# Side-chain replacements in a minibinder against an alpha/beta hydrolase

A helical tyrosine stood out at the binding site, with two binder helices resting against it. It belonged to the target, an alpha/beta hydrolase from Bacteria candidate phyla, whose partner was a 75-residue minibinder. All complexes were modelled, so both the structures and the binding outcomes were computed rather than measured.

Target sequence: MKLYLIPAYQETIRNQGYRRIITAAEKAGYGVEILNLQIQNRKFNEVIAEGIEMINRSTSEPKAILGFSTGALIAYQIATKIRFEKAFFCSLSPLLEDDIPKTITPYVRYFGKETVLDLKKQKYGTSLANETFFFTGDHEGRKLISRTKTLAVKNDGNLIVIKDNDHELNRDYTKEISLKL

Starting binder sequence: SIIEAMIPILHKTIFDLLLVLQEMADGDDDDDDDEGKSKMEREVAGDSMEEVEAIANFLIDKLDEAERIDARLKQ

A model of the two together, with the target as the first chain:
């Protein structure tokens, strides 16, 4: 089974968290493909379309998807359009609908105006995946935790809350992910 | 390089502050305890939203500078 891995914005597989996930996935029988997607200064829908195109170039069935942080948001939106056997949404960044505050100056500076405007237009859908897994540390902020819980309910998915964890793919976090691969 | 190593740290720090700004903008601090608070949220607990916004903007300035320097070094 192929696993499509989407890192957080500006992160690479040099990060040990992603390496631990790749190793665990390969041990579980997955072939891993990394999707490096540029989110800054472009419409968010174009990022999603690019991800879908990259996946559709593969004829691999069955398939799975995993994303962390902004990569989880991208993975989630892709999973509303493509059916996966398993989808892993790790510390999903709450950036759609009214999640971004009205005072958006640092968001606009960091992501770009075009990106922020498009994010605010997007809605969270329902994943098509056969199984969905939502992960969050218990110290990732109320908004992120609440959105994760809401999406888990919406998708009839599995919610995993990792004790004594913040927004980081540390060893405890990646161990919990590996148990579901 | 030191600059190359700083860039991912700046990205993470800025994003953590963006999440804090999200929390502050919700205005849901009635009966708040520390449940669910992030490490960054605890680190800036004494700051106003305006102060956190200024810190985020400052770090974005530094990220832009670091990326320019890194690009020159890799030419």
């Amino acid at each position: 089974m192929k696993l499509y891995l989407i890192p957080a914005y500006q992160e690479t597989i040099r990060n040990q968290g992603y390496r631990r996930i790749i190793t665990a996935a390969e041990k579980a029988g997955y072939g891993v493909e990394i999707l490096n997607l540029q989110i800054q200064n472009r419409k968010f829908n174009e990022v999603i379309a690019e991800g879908i195109e990259m996946i559709n170039r593969s004829t691999s069935e069955p398939k799975a998807i995993l994303g962390f942080s902004t990569g989880a948001l991208i993975a989630y939106q892709i999973a509303t359009k493509i059916r996966f056997e398993k989808a892993f949404f790790c510390s999903l960044s709450p950036l759609l609908e009214d999640d971004i505050p009205k005072t958006i100056t640092p968001y606009v500076r960091y992501f770009g105006k075009e990106t922020v405007l498009d994010l605010k237009k997007q809605k969270y859908g329902t994943s098509l995946a056969n199984e969905t897994f939502f992960f969050t540390g218990d110290h990732e902020g109320r908004k992120l935790i609440s959105r994760t819980k809401t999406l888990a309910v919406k998708n009839d998915g599995n919610l995993i809350v990792i004790k004594d964890n913040d927004h980081e793919l540390n060893r405890d976090y990646t161990k919990e992910i590996s148990l579901k691969l | 390089s030191i600059i190359e190593a700083m860039i991912p740290i700046l990205h993470k720090t800025i994003f953590d502050l963006l999440l804090v700004l999200q929390e502050m903008a919700d205005g849901d601090d009635d009966d708040d305890d520390d449940e669910g608070k992030s490490k960054m949220e605890r680190e800036v607990a004494g700051d106003s939203m305006e102060e956190v916004e200024a810190i985020a903007n400052f770090l974005i300035d530094k990220l832009d500078e670091a990326e320019r320097i890194d690009a020159r070094l890799k030419q």

Binder helices 1 and 3 met that tyrosine, Y110, and its target neighbours P106, Y107 and R109. The end of helix 1 and the following loop faced target residues E140 to K143.

## Helix 1 and the acidic loop

The first variant, E23L, replaced a glutamate that lay against target G141, R142 and K143 and hydrogen-bonded to the backbone of the latter two. Predicted affinity was essentially unchanged, and the starting design remained the running best. The leucine touched only target R142, suggesting that those hydrogen bonds were dispensable or offset by new packing elsewhere.

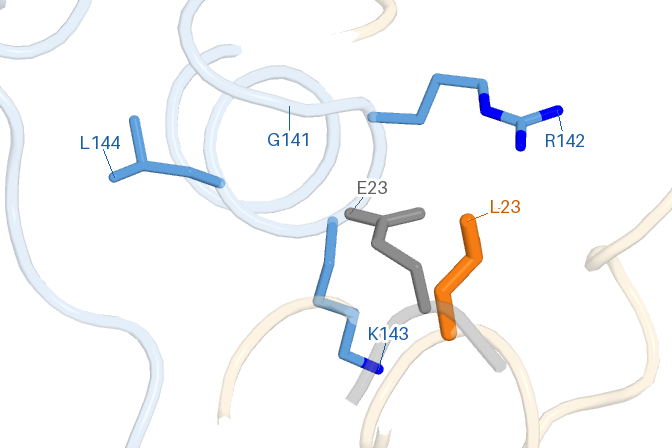
E23L beside target G141, R142, K143 and L144, with the old side chain gray, the new one orange and target residues blue. Only one of the repeated predictions is pictured each time, with dashes for its possible hydrogen bonds; a bond that most other predictions lack is treated as absent in the text.

E35D shortened a loop residue that only grazed target R142. The modelled interface was about as good as before, and the replacement was not kept. The aspartate made no lasting contact, so there was probably little to lose.

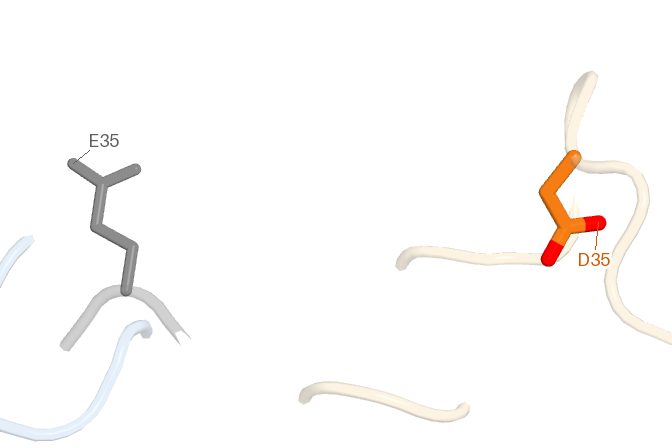
E35D, with the old binder laid onto the new pose and no target residue near enough to draw.

L21F put an aromatic ring where a helix 1 leucine had rested on target P106. Predicted affinity was lower. The phenylalanine met target P101, T103 and Y107 instead, and its bulk may have disturbed the seating of the helix.

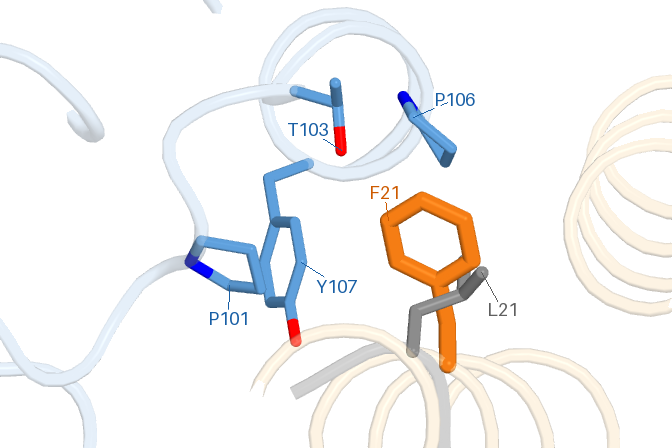
L21F with target P101, T103, P106 and Y107.

In the loop, D28Y replaced an aspartate in marginal contact with target R142. This variant was expected to bind about as well as the starting design and was set aside. The tyrosine found no steady partner, consistent with a peripheral position.

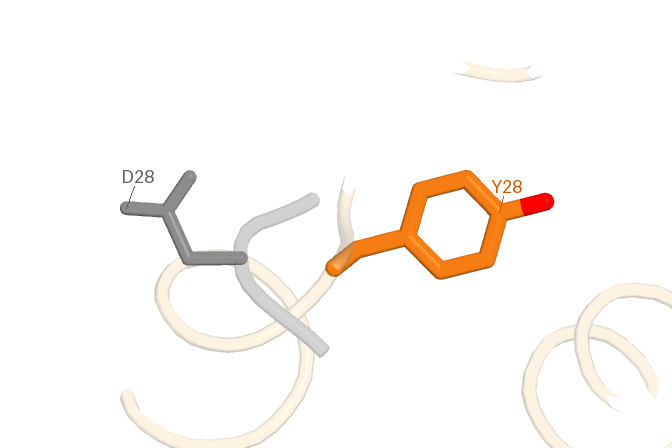
D28Y, with the old binder superposed on the new pose and no target residue in range.

L21R/D28E/I60M changed the leucine on target P106, the aspartate near target R142, and a helix 3 isoleucine against target P106, R109 and Y110. The modelled interface deteriorated sharply. Binder R21 merely brushed target P101 and T103, while binder E28 had no stable contact and M60 kept the isoleucine's partners. Trading nonpolar packing for a charge at position 21 was a plausible cause, though it was not isolated.

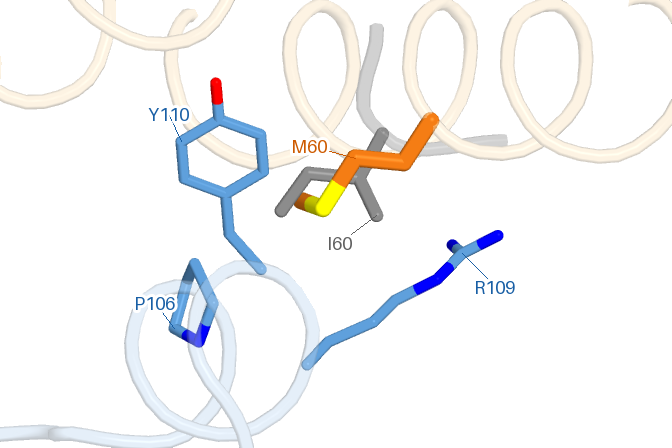
I60M with target P106, R109 and Y110.

Q22I replaced a helix 1 glutamine that hydrogen-bonded to the backbone of target P94 and D99 and leaned on target K143. Predicted affinity was higher, and this variant became the running best. The isoleucine packed against target Y107 and K143, suggesting that the aromatic ring and the lysine's hydrocarbon stem suited a nonpolar neighbour. Nearby, binder E23 gained a hydrogen bond to the backbone of target L144, and binder D26 moved its salt bridge from target K143 to R142.

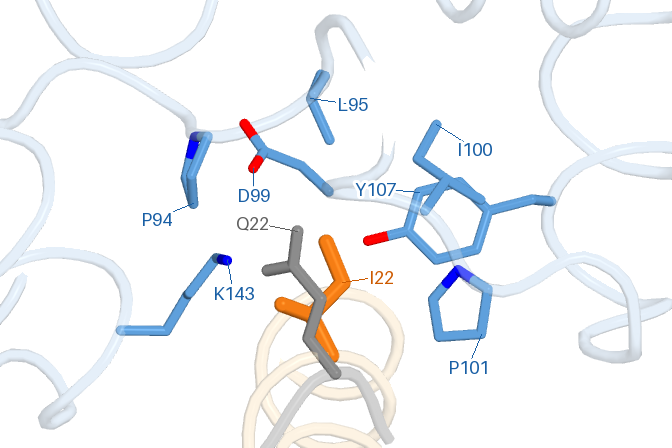
Q22I among target residues including P94, D99, Y107 and K143.

## The face against the target's tyrosines

With Q22I carried forward, L18Y replaced a leucine nestled among target P106, Y107 and Y110. The variant was expected to be a much weaker binder. The tyrosine retained its contacts with target Y107 but exchanged P106 and Y110 for target L95, I104 and F111. The larger ring apparently could not sit where leucine had.

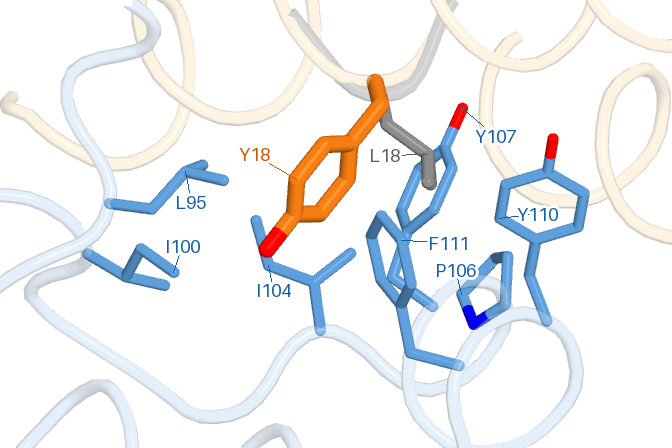
L18Y with target residues including L95, I104, P106, Y107, Y110 and F111.

K39R/N57R/I60R introduced three arginines. Binder K39 had skimmed target H139 and D166, binder N57 had hydrogen-bonded to target R109, and binder I60 had covered target P106, R109 and Y110. Predicted affinity was far lower. Binder R39 made no steady contact, R57 lost the hydrogen bonds, and R60 no longer reached target P106. Added positive charge beside target R109 was probably unfavourable.

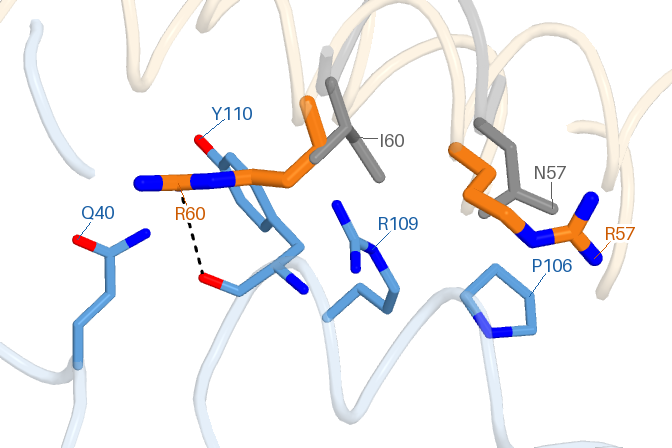
I60R and N57R with target Q40, P106, R109 and Y110.

H11N/K37R/I60V altered a histidine that touched target Q10 and Y110, a loop lysine just within reach of target H139 and G141, and the isoleucine on target P106, R109 and Y110. The modelled interface deteriorated. Binder N11 preserved the histidine's hydrogen bond to target Y110 but not its packing there, binder V60 lost target P106, and binder R37 had no consistent partner. The two smaller side chains may have covered the target helix less fully.

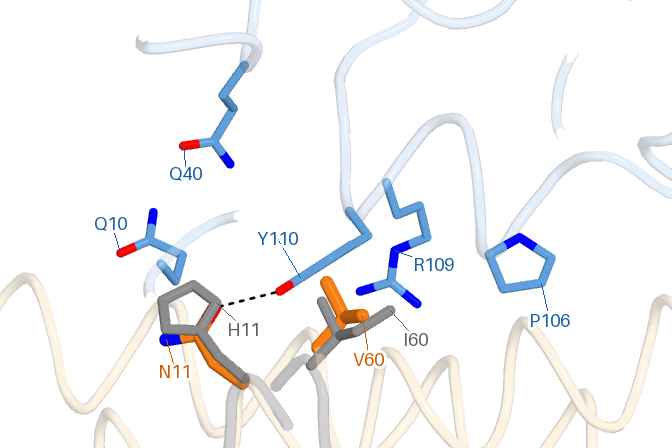
H11N and I60V with target Q10, Q40, P106, R109 and Y110.

L18H/I22K/E23D changed the leucine among target P106, Y107 and Y110, the isoleucine on target Y107 and K143, and the glutamate along target G141 to L144. A far weaker binder was predicted. The variant could not be placed reliably, leaving its contacts unknown, although making two nonpolar contact residues polar was a likely cause.

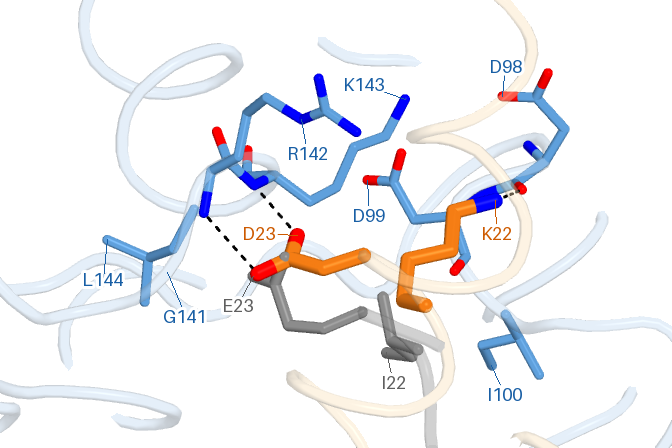
I22K and E23D with target D98 to I100 and G141 to L144.

L18K changed only the leucine held by target P106, Y107 and Y110. Predicted affinity was much lower, and no dependable binding arrangement emerged. Burying a charge was probably costly, and together with L18Y this suggested that the site required both nonpolar character and moderate size.

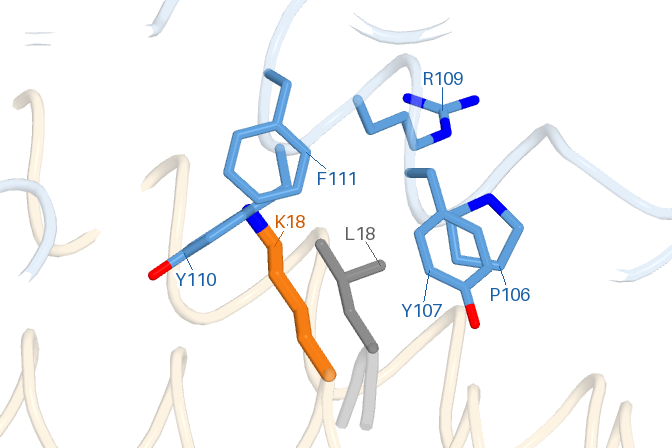
L18K with target P106, Y107, R109, Y110 and F111.

## Contacts with the target's basic patch and prolines

E23D alone shortened the glutamate that lay along target G141 to K143 and hydrogen-bonded to the backbone of target R142, K143 and L144. Predicted affinity held roughly level, so the Q22I design stayed the running best. The aspartate retained the bonds to target R142 and K143. As with E23L, the position appeared tolerant, which pointed to the other replacements as the trouble in L18H/I22K/E23D.

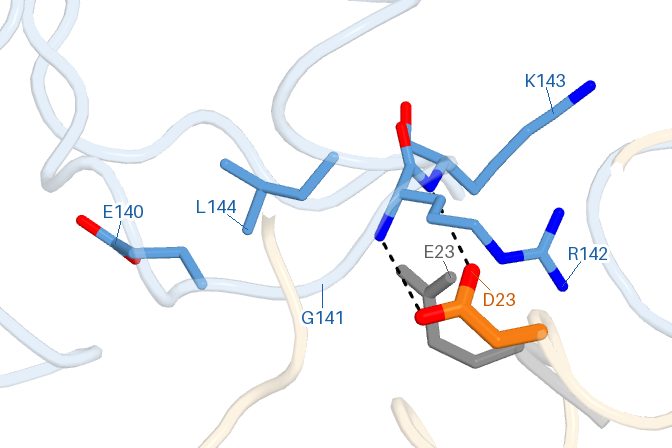
E23D with target E140 to L144.

I14E/A25L/G36D replaced an isoleucine on target Y110, an alanine on target P101, and a loop glycine whose backbone paired with those of target E140 and G141. The result was expected to be a much weaker binder, and its position on the target was uncertain. Charge against the tyrosine, crowding at the proline or lost loop flexibility could each have contributed.

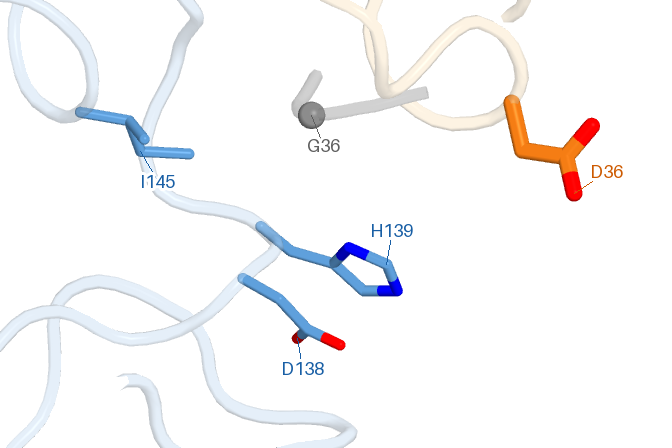
G36D with target D138, H139 and I145, the variant laid onto the earlier design's pose.

A56D replaced a helix 3 alanine in contact with target P106. Predicted affinity fell steeply. No trustworthy pose was obtained, but a larger, charged side chain presumably fitted poorly against the nonpolar proline ring.

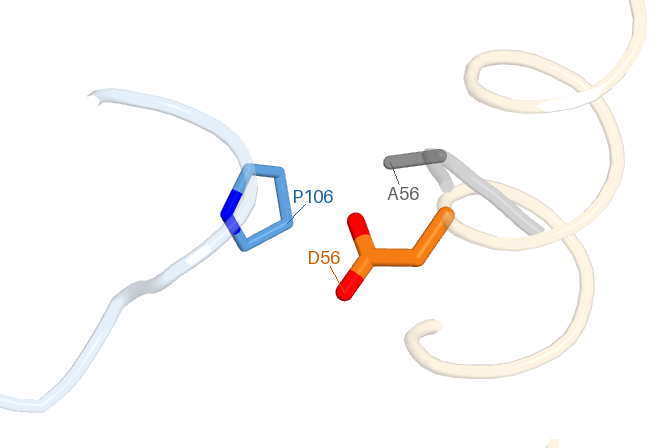
A56D with target P106, the variant superposed on the earlier design's pose.

I22D/D26E/E53D changed the isoleucine on target Y107 and K143, the aspartate paired with target R142, and a glutamate resting on target P106. The modelled interface deteriorated greatly. Binder D22 and E26 both formed salt bridges with target K143, and binder D53 still touched target P106. However, binder position 22 lost target Y107, and the new charge pairs may not have repaid that nonpolar packing.

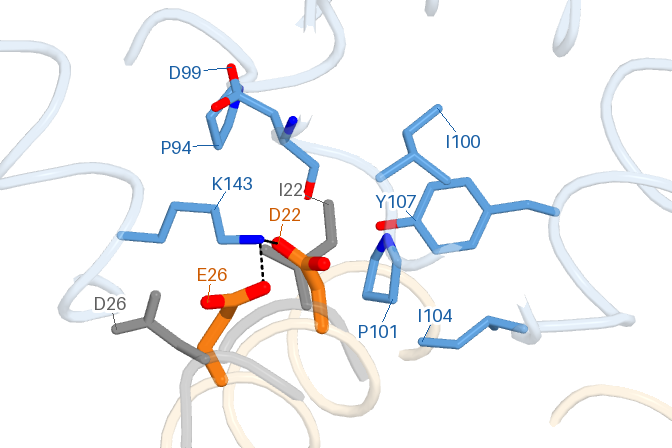
I22D and D26E among target residues including P101, Y107 and K143.

## The polar rim

E23Y/N57D/D61W replaced the glutamate bonded to the backbone of target R142 to L144, along with the asparagine hydrogen-bonded to target R109 and an aspartate salt-bridged to it. Predicted affinity was far lower. Binder Y23 bonded to the backbone of target E140 instead, binder D57 formed a salt bridge with target R109, and binder W61 found no lasting contact. Binder D26 and D28 also lost their salt bridges to target R142, so disrupted charge pairing may have contributed.

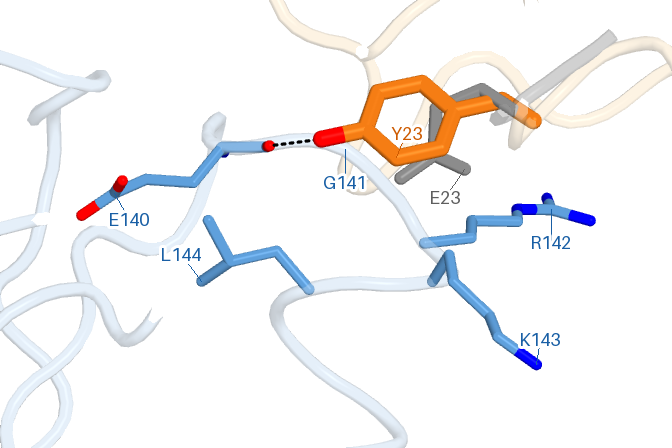
E23Y with target E140 to L144.

A5T/D33S/E41Q changed a helix 1 alanine and a loop aspartate, neither in steady contact with the target, and a helix 2 glutamate that grazed target G141. The variant was expected to be a stronger binder and became the running best. Binder T5 stayed out of contact, while S33 and Q41 only brushed target R142 and G141, respectively. Elsewhere, binder D31 gained contact with target R142, and binder D26 returned its salt bridge to target K143. The acidic loop may have settled differently, but the new residues' own contacts did not explain the gain, and no single replacement could be credited.

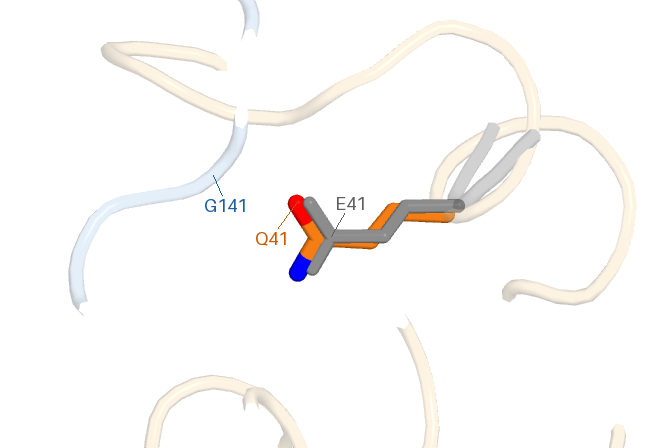
E41Q with target G141.

## What the target wanted from a binder

The overall best design was A5T/Q22I/D33S/E41Q, with a confidently modelled interface and higher predicted affinity than the starting design.

Final binder sequence: SIIETMIPILHKTIFDLLLVLIEMADGDDDDDSDEGKSKMQREVAGDSMEEVEAIANFLIDKLDEAERIDARLKQ

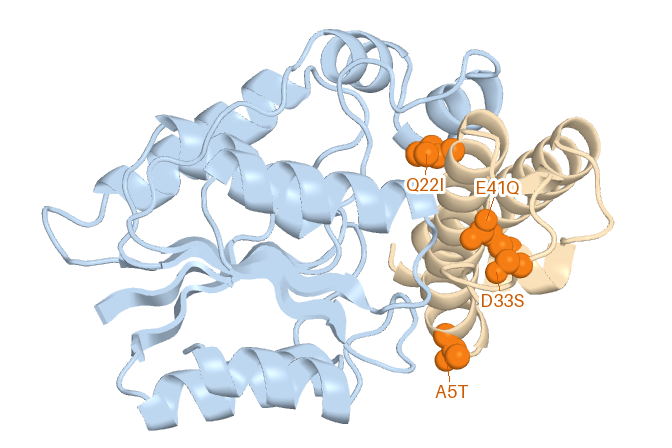
The whole final complex, with the target pale blue, the binder pale orange and side chains that differ from the start as orange spheres.

The predictions favoured a close-fitting nonpolar face against target P106, Y107 and Y110. Single replacements supported leucine at binder positions 18 and 21, isoleucine at 22 and alanine at 56. Binder H11, I14 and I60 also appeared worth retaining, though they were changed only in combinations. Binder F15 supplied aromatic packing against target T70, L95 and F111 but was never varied.

Around that face, the favoured model placed binder N57, D61 and D64 against target R109, and binder D26, D28 and D31 against target R142 or K143. Binder position 23 tolerated leucine or aspartate despite its hydrogen bonds. The predictions argued against aromatic bulk at binder positions 18 and 21, against charge at 18 and 56, and, less directly, against charge at 22 or arginines beside target R109.